Mutating an antibody Fv against a biotin carboxyl carrier protein

The surface this antibody covered in the models was a patch of short strands and loops, mostly polar, with charges of both signs and an exposed methionine. It belongs to the biotin carboxyl carrier protein subunit of acetyl-CoA carboxylase from Comamonadaceae. All structures and effects described here came from computation, and none from experiment.

Target sequence: MKKIHSEISGSVWKVLVQPGQRVLAGEGLLIVESMKMEIPVDAPADGTVREVFVNEGEAVADGQWLVTLD

Starting Fv: VH: EVQLQQSGAELVRAGSSVKMSCKASGYTFTDYYMNWVKQRPGQGLEWIGYISPDDGYIKYNEKFKGKTTLTVDKSSSTAYMQLRSLTSEDSAVYFCARGEILDGANLFDYWGQGTTLTVSS VL: DIQMTQTTSSLSASLGDRVTISCRASQDIDGNLNWYQQKPDGTVKLLIYYASNLYSGVPSRFSGSGSGTDYSLTISNLEQEDIATYFCQQYLKSPFTFGGGTKLEIK

Here is the predicted structure of the unmutated complex.
């Protein structure tokens, strides 16, 4: 189980995955918009999405827990 | 009531290491980040880094990455900061501060009393 | 790194005055800014988060404003207990950085 934290403060522009979805290392999990830039949050390793804690449009902070991968 | 109790003042020789503590009480230790902040006399505040007690996630200010090690002990609700290879530039007051995420803001809502470090040559 | 500048390092005001403390970021931080108060004894408290939100328990005479690169903390009806140094801090991205502080004295 791996917790995926935001690297920057901003807002969730897109959520690209859902619980139960298999992902590969480097695959996009969601996109954070910060200062009009779209910053992807990518899977650090192969895994299965266990839970997504944020919704599109939601404000997020640097360090916030976004996704759990199994 | 939320409290962060820091360890006492330290007088240490240049070249040595020091490990200081921040004991948390009055809240669930693993629910909040712990930040560390340096304040030199007559100077502003410098953020050193944070640690999540829950999963050990750490982010350092790059300036301090080779100088500092952040750790936690969940069983005692205590955060630690170790400073290595001490020089006179490390003489400062060091604060721990609880990190709260509120409405997308990252804020330091409770601060410890500070630990004064004096490095002698 | 995002630099935070408080150009006024100290200021003096009278009890009952309205004072404004300025903070400028080296780039747009989209309101991701907090204000802290450090009392003379070293005690630090959060006053304002996300540029303008008053933290719980903070007197309403404190207010924050600003956007983009320019931010302000305003203290209306200055009281003796407001003698302190005030710091802004950005949290848009690490390293989180603080302004140099503005020391407020009562004359």
């Amino acid at each position: 189980m791996k917790k995926i934290h935001s690297e920057i403060s901003g807002s969730v522009w897109k959520v690209l995955v859902q619980p139960g979805q298999r992902v590969l290392a480097g695959e996009g999990l969601l996109i954070v918009e910060s200062m009009k830039m779209e910053i992807p949050v990518d899977a650090p390793a192969d895994g299965t999405v266990r839970e997504v804690f944020v919704n599109e449009g939601e404000a997020v902070a640097d360090g916030q827990w976004l996704v759990t991968l199994d | 009531e939320v409290q962060l109790q820091q360890s006492g003042a330290e007088l240490v020789r240049a070249g040595s290491s020091v490990k200081m503590s921040c004991k948390a009480s009055g809240y669930t230790f693993t629910d909040y980040y712990m930040n560390w902040v340096k304040q030199r006399p007559g100077q502003g505040l410098e953020w050193i880094g944070y640690i999540s007690p829950d999963d050990g996630y750490i982010k350092y200010n790059e300036k301090f990455k080779g100088k500092t090690t952040l750790t936690v002990d969940k069983s005692s609700s205590t955060a630690y900061m170790q400073l290595r290879s001490l020089t006179s530039e490390d003489s400062a007051v060091y604060f721990c501060a609880r990190g709260e995420i509120l409405d997308g803001a990252n804020l330091f809502d409770y601060w410890g009393q500070g630990t004064t470090l004096t490095v002698s040559s | 790194d995002i630099q935070m500048t408080q150009t006024t390092s100290s200021l003096s005001a009278s009890l009952g005055d309205r004072v404004t403390i300025s903070c400028r970021a080296s780039q747009d931080i989209d309101g991701n800014l907090n204000w802290y108060q450090q009392k003379p004894d070293g005690t630090v408290k959060l006053l304002i988060y996300y540029a303008s939100n008053l933290y719980s328990g903070v007197p309403s005479r404190f207010s924050g404003s600003g956007s983009g690169t320019d931010y302000s903390l305003t203290i209306s009806n200055l009281e003796q207990e407001d003698i302190a140094t005030y710091f802004c801090q950005q949290y848009l991205k690490s390293p989180f950085t603080f302004g140099g502080g503005t020391k407020l004295e009562i004359k």

Numbering runs sequentially along each chain, without an antibody numbering scheme. Antibody residues are marked heavy-chain or light-chain, and all others belong to the target. At the start, heavy-chain CDR-H1 and CDR-H2 faced K3, H5, E7, D62 and G63, CDR-H3 lay along the loop around A61, and the light chain met I8, S9, M35 and D62. Each design was made from the best one so far, which I call the template.

1. Where heavy-chain D54N and light-chain L92D were made together, predicted affinity slipped. In the template, heavy-chain D54 in CDR-H2 formed a salt bridge with K3, while light-chain L92 in CDR-L3 rested against S9 and M35 and shared a backbone hydrogen bond with S9. The variant could not be placed reliably, so its contacts were unknown. Asparagine lacks the charge for a salt bridge, and aspartate is a poor neighbour for methionine, so either mutation could have been responsible.

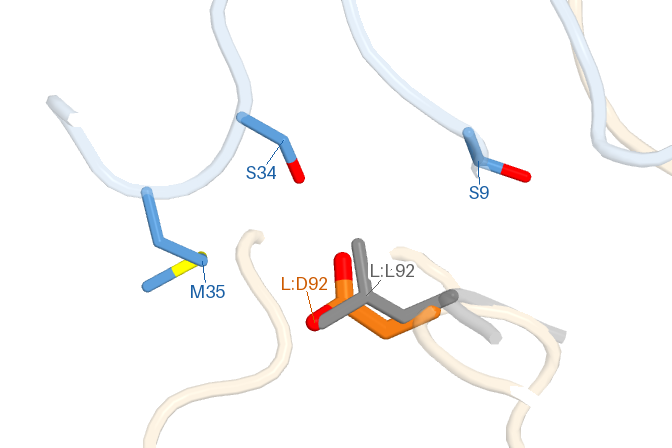
Light-chain L92D near S9, S34 and M35, with the variant laid onto the template's pose; in the close-ups the old side chain is gray, the new one orange and target residues blue. The close-ups each come from a single predicted structure, whose polar contacts are dashed; only those that persist from model to model count as bonds in the text.

2. The heavy-chain Y50F variant was predicted to bind less strongly. This CDR-H2 tyrosine had hydrogen-bonded to D62 and to the backbone of G63, and without it the model settled on no dependable binding mode. Phenylalanine keeps the ring and removes only the hydroxyl, which suggests that the polar tip was what this acidic loop needed.

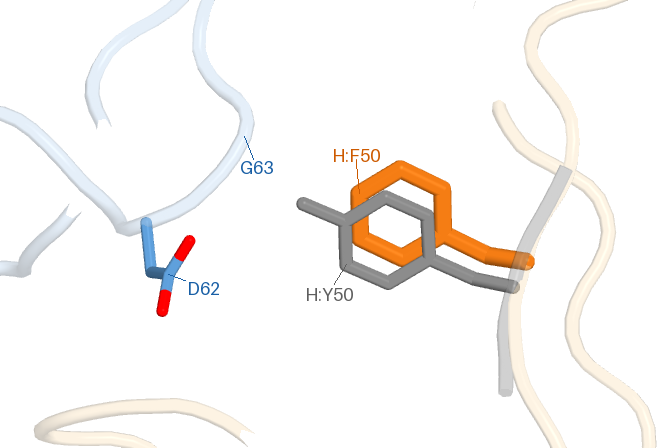
Heavy-chain Y50F beside D62 and G63.

3. Against the same template, heavy-chain Y50L was computed to be worse. Leucine is shorter than tyrosine and has no side-chain group to hydrogen-bond with D62 or G63. Its placement was uncertain, but the result agreed with design 2: a purely hydrophobic residue seemed unable to do this job.

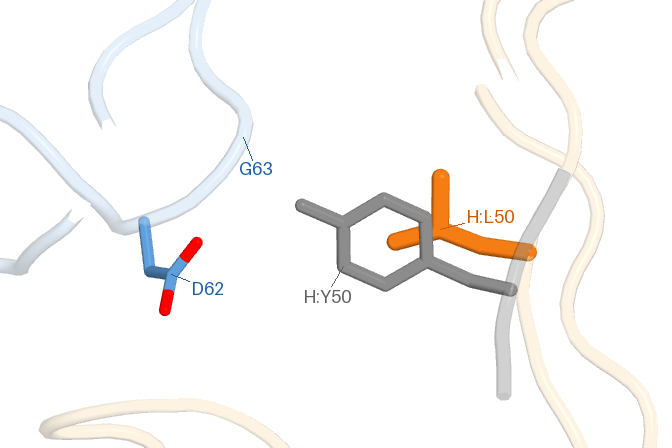
Heavy-chain Y50L with D62 and G63.

4. With heavy-chain G104D, the modelled affinity dropped. The glycine in CDR-H3 had only grazed A59, V60 and A61, and the variant gave no trustworthy complex. Light contact does not necessarily mean spare room. Glycine lets a loop approach closely and adopt backbone angles that other residues find costly, and an aspartate could have disturbed either property.

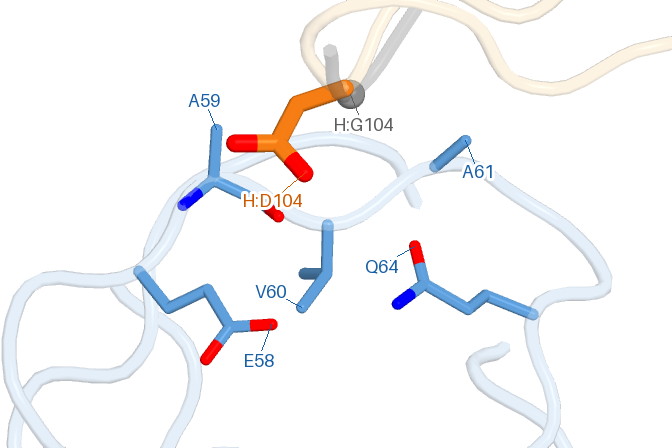
Heavy-chain G104D, laid onto the template's pose, near E58, A59, V60, A61 and Q64.

5. The variant combining heavy-chain Y50F and Y57K was expected to bind less strongly. It lacked the hydroxyl that had reached D62 and G63, as well as the CDR-H2 ring that had leaned on H5. No convincing arrangement emerged. Since heavy-chain Y50F had already been unfavorable alone, this design said little about lysine at heavy-chain position 57.

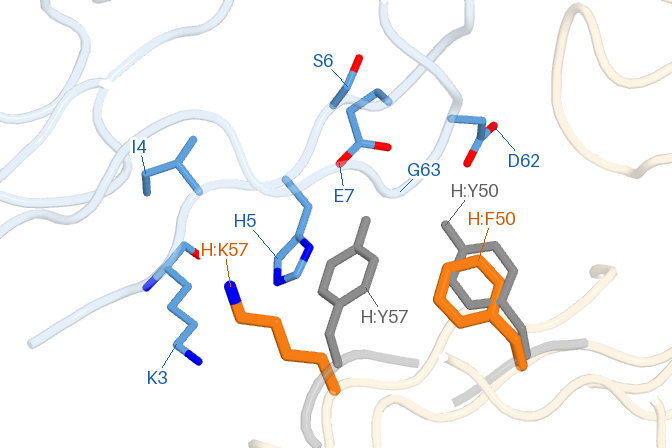
Heavy-chain Y57K and Y50F, laid onto the template's pose, with target residues including H5, E7, D62 and G63.

6. Heavy-chain G104V with light-chain Y91R came out below the template in the prediction. Valine put a branched side chain where glycine had skimmed A59 to A61. Light-chain Y91 in CDR-L3 had hydrogen-bonded to S9 through its backbone, which arginine could do in principle, although swapping a ring for a flexible cation might shift the loop. The new contacts were unresolved, and the two effects could not be separated.

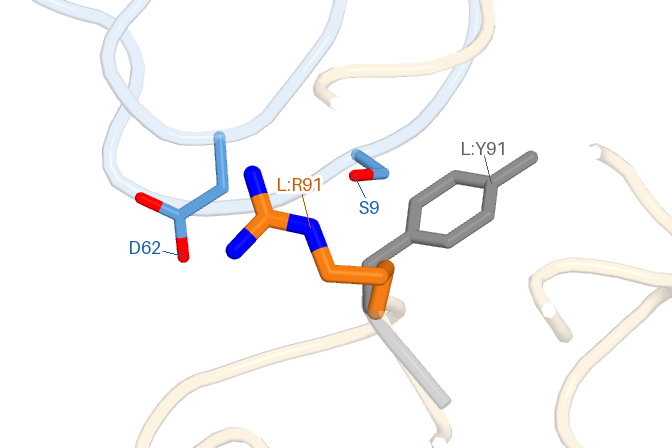
Light-chain Y91R near S9 and D62.

7. Where heavy-chain D55N and N106V were introduced, predicted affinity fell. Heavy-chain D55 in CDR-H2 had lain against K3 and hydrogen-bonded to H5, and heavy-chain N106 in CDR-H3 had hydrogen-bonded to the backbone of D62. The first mutation removed a negative charge near a lysine, and the second removed a polar amide. With no reliable model of the complex, I could not tell which mattered.

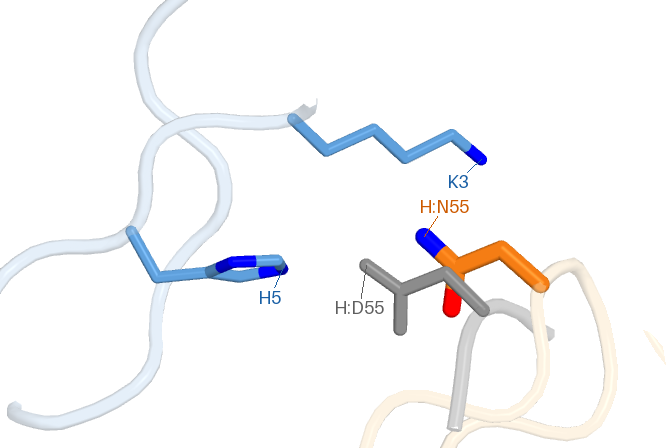
Heavy-chain D55N next to K3 and H5.

8. The heavy-chain D54G variant was predicted to bind more weakly. It could not be positioned with any certainty, but as a single mutation it did isolate this position. Glycine cannot form the salt bridge with K3 and also makes the loop more flexible, so I inferred that the aspartate contributed through its charge, its hold on the CDR-H2 shape, or both.

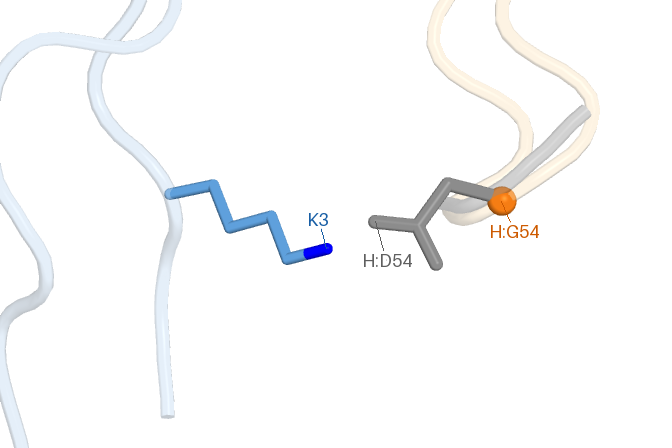
Heavy-chain D54G and K3, with the variant laid onto the template's pose.

9. Relative to the template, heavy-chain D54E plus D55Y was predicted to be worse. Glutamate kept the charge that had paired with K3 but moved it farther from the backbone, while tyrosine replaced the small acid next to K3 and H5 with a bulky ring. The binding geometry was left undetermined. Retaining one negative charge was not enough in this combination, though glutamate alone was not tested.

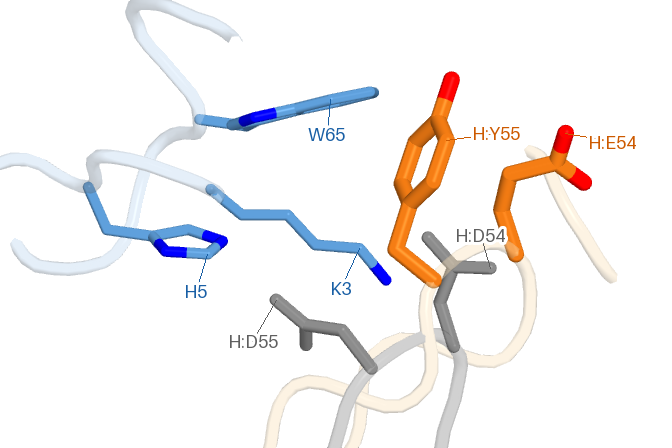
Heavy-chain D55Y and D54E near K3, H5 and W65.

10. With heavy-chain Y50W and D54N in place, computed affinity declined. Tryptophan can donate a hydrogen bond, but from a larger ring and at a different angle than the tyrosine hydroxyl that met D62 and G63. Asparagine again removed the charge opposite K3. The model offered no firm placement, and either mutation could account for the loss.

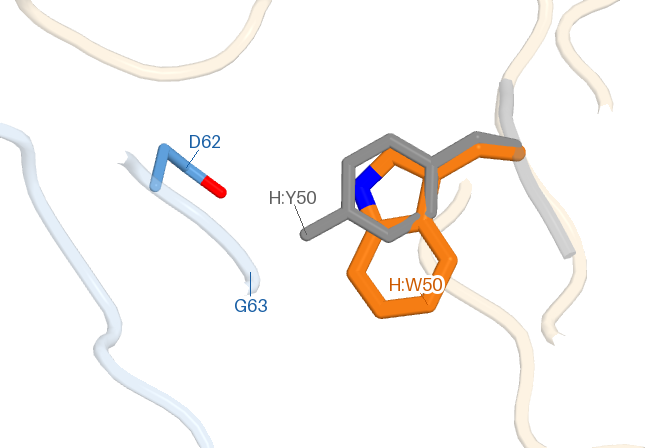
Heavy-chain Y50W beside D62 and G63, laid onto the template's pose.

11. The heavy-chain F108L variant was predicted to bind more strongly. Neither phenylalanine nor leucine at this position near the base of CDR-H3 made lasting contact with the target. Elsewhere, light-chain K93 gained contact with M35 and light-chain D28 lost it. This part of an Fv usually helps pack the two variable domains together, so a smaller residue may have adjusted how they sat, but the contacts did not explain the gain. This design became the template.

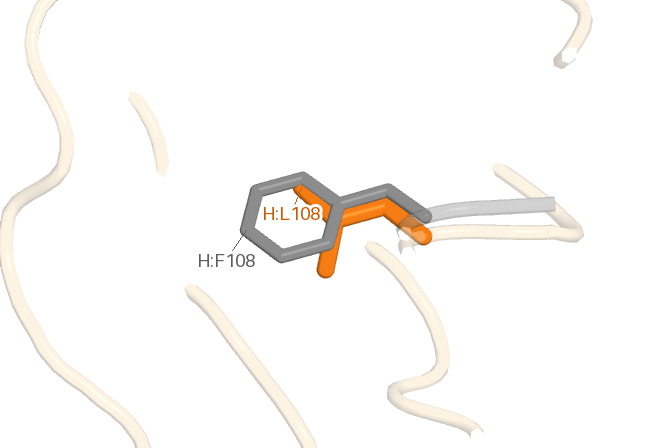
Heavy-chain F108L, with no target residue close enough to be drawn.

12. Compared with the new template, heavy-chain G104R was predicted to be far worse. The glycine had been brushing A59, V60, A61 and Q64, and the arginine variant found no credible fit. An acid and a base had now both been unfavorable here, so the likelier problem was having a side chain of that bulk, or losing glycine's backbone freedom, whatever the charge.

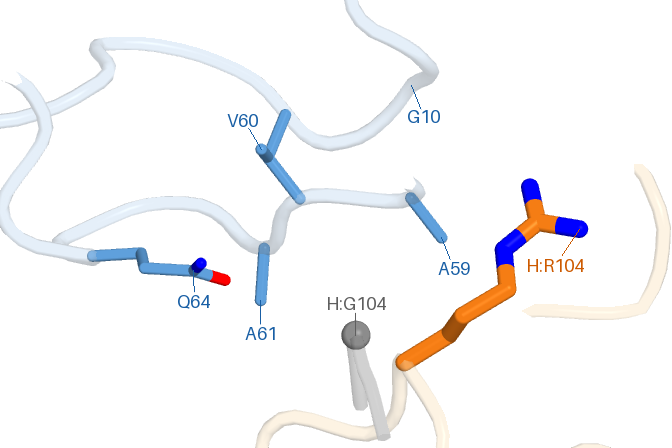
Heavy-chain G104R among G10, A59, V60, A61 and Q64.

13. Where heavy-chain Y50N and light-chain Y91K were combined, predicted affinity went down. In this template, heavy-chain Y50 hydrogen-bonded to D62, and light-chain Y91 lay against S9 in addition to its backbone hydrogen bond. Asparagine is polar but may have been too short to reach D62, and lysine offers no flat surface for S9. Both explanations remained tentative because the complex was poorly defined.

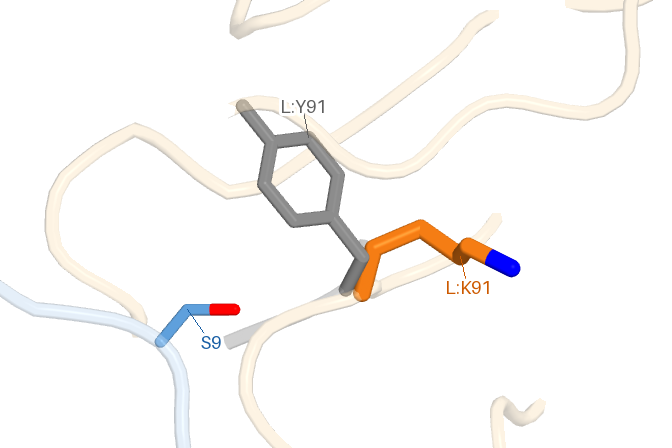
Light-chain Y91K beside S9.

14. The variant with heavy-chain G104I and light-chain Q27W was expected to bind much less strongly. Both original residues had been at the margins of contact, the glycine along A59 to A61 and Q64, and the CDR-L1 glutamine near M35. No dependable structure showed where the larger side chains went. The drop fitted the other replacements of heavy-chain G104, and the tryptophan's own effect stayed unknown.

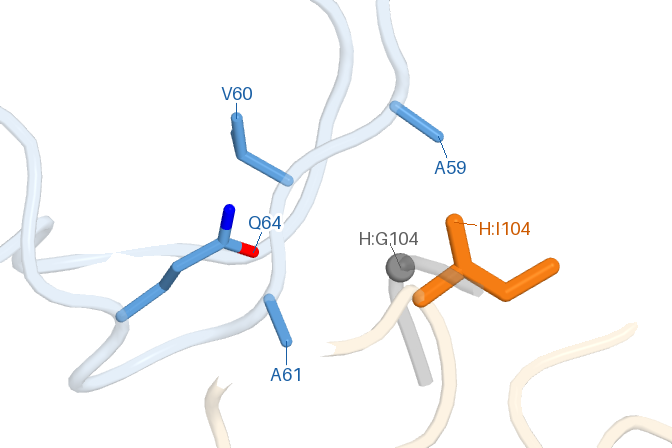
Heavy-chain G104I with A59, V60, A61 and Q64.

15. Heavy-chain D103G with light-chain K93I was computed to be better than the template. In CDR-H3, the glycine only skimmed A59, as the aspartate had. In CDR-L3, the isoleucine kept the lysine's contact with M35 but not with I8. Several polar interactions of the template also disappeared: the heavy-chain Y57 hydrogen bond to E7, the heavy-chain K59 salt bridge with E7, and the backbone hydrogen bond between light-chain L92 and S9. The contacts therefore gave no clear reason for the improvement. Isoleucine may have suited the methionine, or removing an acid near an acidic part of the target may have helped. Both mutations were carried forward in the new template.

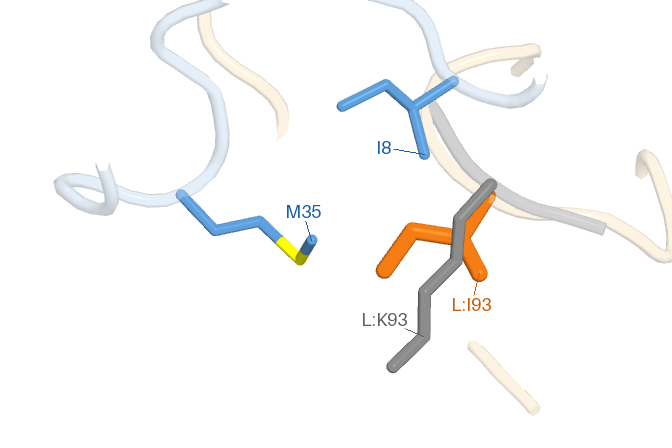
Light-chain K93I near I8 and M35.

16. With heavy-chain Y33T and D54S, modelled affinity fell steeply. Heavy-chain Y33 in CDR-H1 had hydrogen-bonded to H5 and the backbone of G63 while lying against G63, whose lack of a side chain lets a ring come close. Threonine has a hydroxyl but nothing like that reach, and serine cannot form a salt bridge with K3. The variant had no reliable binding mode, and the share of each mutation was unclear.

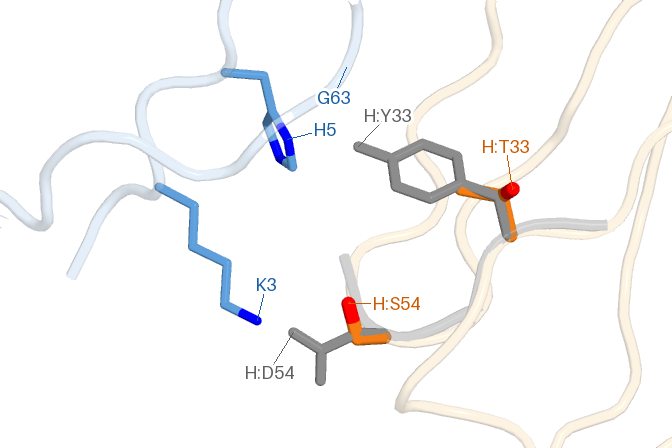
Heavy-chain Y33T and D54S, laid onto the template's pose, with K3, H5 and G63.

17. The heavy-chain Y33P and G104L variant was expected to bind far more weakly. Proline removed the ring and hydroxyl that had engaged H5 and G63, and it also constrains the backbone. Leucine added bulk where glycine had passed close to A59, V60, A61 and Q64. The model could not seat this variant convincingly. Since replacing heavy-chain G104 alone could cause a large loss, the tyrosine's importance could not be read from this result.

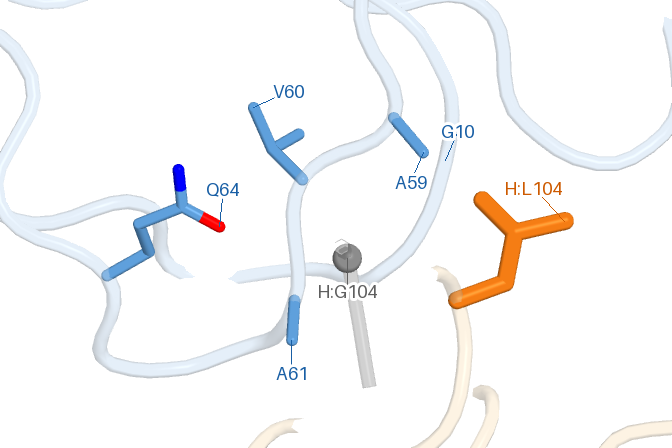
Heavy-chain G104L near G10, A59, V60, A61 and Q64.

18. Against the template, heavy-chain Y57R with N106F was predicted to be better. Arginine kept the tyrosine's contact with H5 and added a hydrogen bond to it, as its flat, polar guanidinium group allows. Phenylalanine gave up the asparagine's hydrogen bond to the D62 backbone and made only faint contact with A61 and D62. Meanwhile, heavy-chain I101 gained contact with G63, and heavy-chain Y33 and D55 lost their hydrogen bonds to H5. Arginine appeared to take over as the histidine's partner, but neither mutation was tested alone, so the credit belonged to the pair. Both were kept.

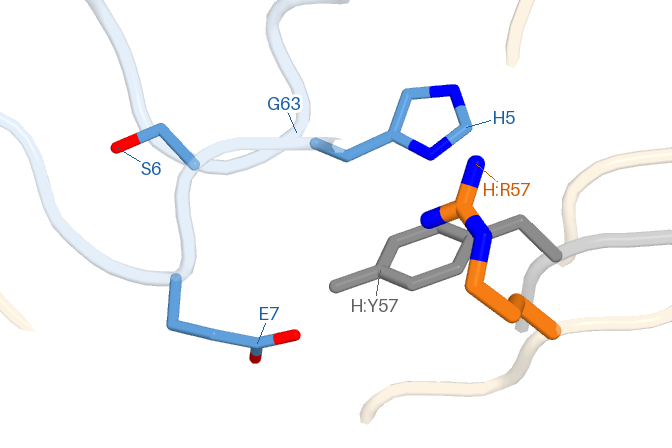
Heavy-chain Y57R with H5, S6, E7 and G63.

Design 18 was the best overall, carrying heavy-chain Y57R, D103G, N106F and F108L and light-chain K93I. It was predicted to bind far better than the starting antibody, although confidence in its modelled interface was only moderate.

Final Fv: VH: EVQLQQSGAELVRAGSSVKMSCKASGYTFTDYYMNWVKQRPGQGLEWIGYISPDDGRIKYNEKFKGKTTLTVDKSSSTAYMQLRSLTSEDSAVYFCARGEILGGAFLLDYWGQGTTLTVSS VL: DIQMTQTTSSLSASLGDRVTISCRASQDIDGNLNWYQQKPDGTVKLLIYYASNLYSGVPSRFSGSGSGTDYSLTISNLEQEDIATYFCQQYLISPFTFGGGTKLEIK

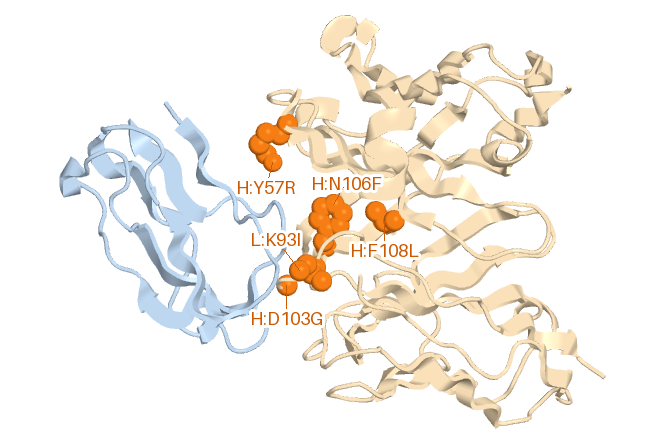
The whole final complex, with the target pale blue, the binder pale orange and side chains that differ from the start shown as orange spheres.

So what did this target want from a binder? The predictions favored a polar centre built around D62 and G63. Heavy-chain Y50 supplied a hydrogen bond to D62, heavy-chain K59 formed a salt bridge with it while bonding to the E7 backbone, and light-chain F96 lay against it. Heavy-chain Y33 covered G63 and bonded to its backbone, with heavy-chain I101 resting along A61, G63 and Q64. On the neighbouring strand, the models favored aspartate at heavy-chain 54 for K3 and, together with phenylalanine at heavy-chain 106, arginine at heavy-chain 57 for H5. On the light-chain side, Y91 and L92 met S9, I93 gave M35 a hydrophobic partner, and Y50 touched A59.

The predictions argued most clearly against replacing heavy-chain Y50, D54 or G104, each of which was unfavorable to change on its own. Changing heavy-chain Y33 or D55, or putting a charge at light-chain 91 or 92, also looked risky, but only on evidence from paired mutations. Overall, the predictions favored keeping the tyrosine hydroxyl, the acid and the close-passing glycine, and making changes around them, including off the interface, as with leucine at heavy-chain 108.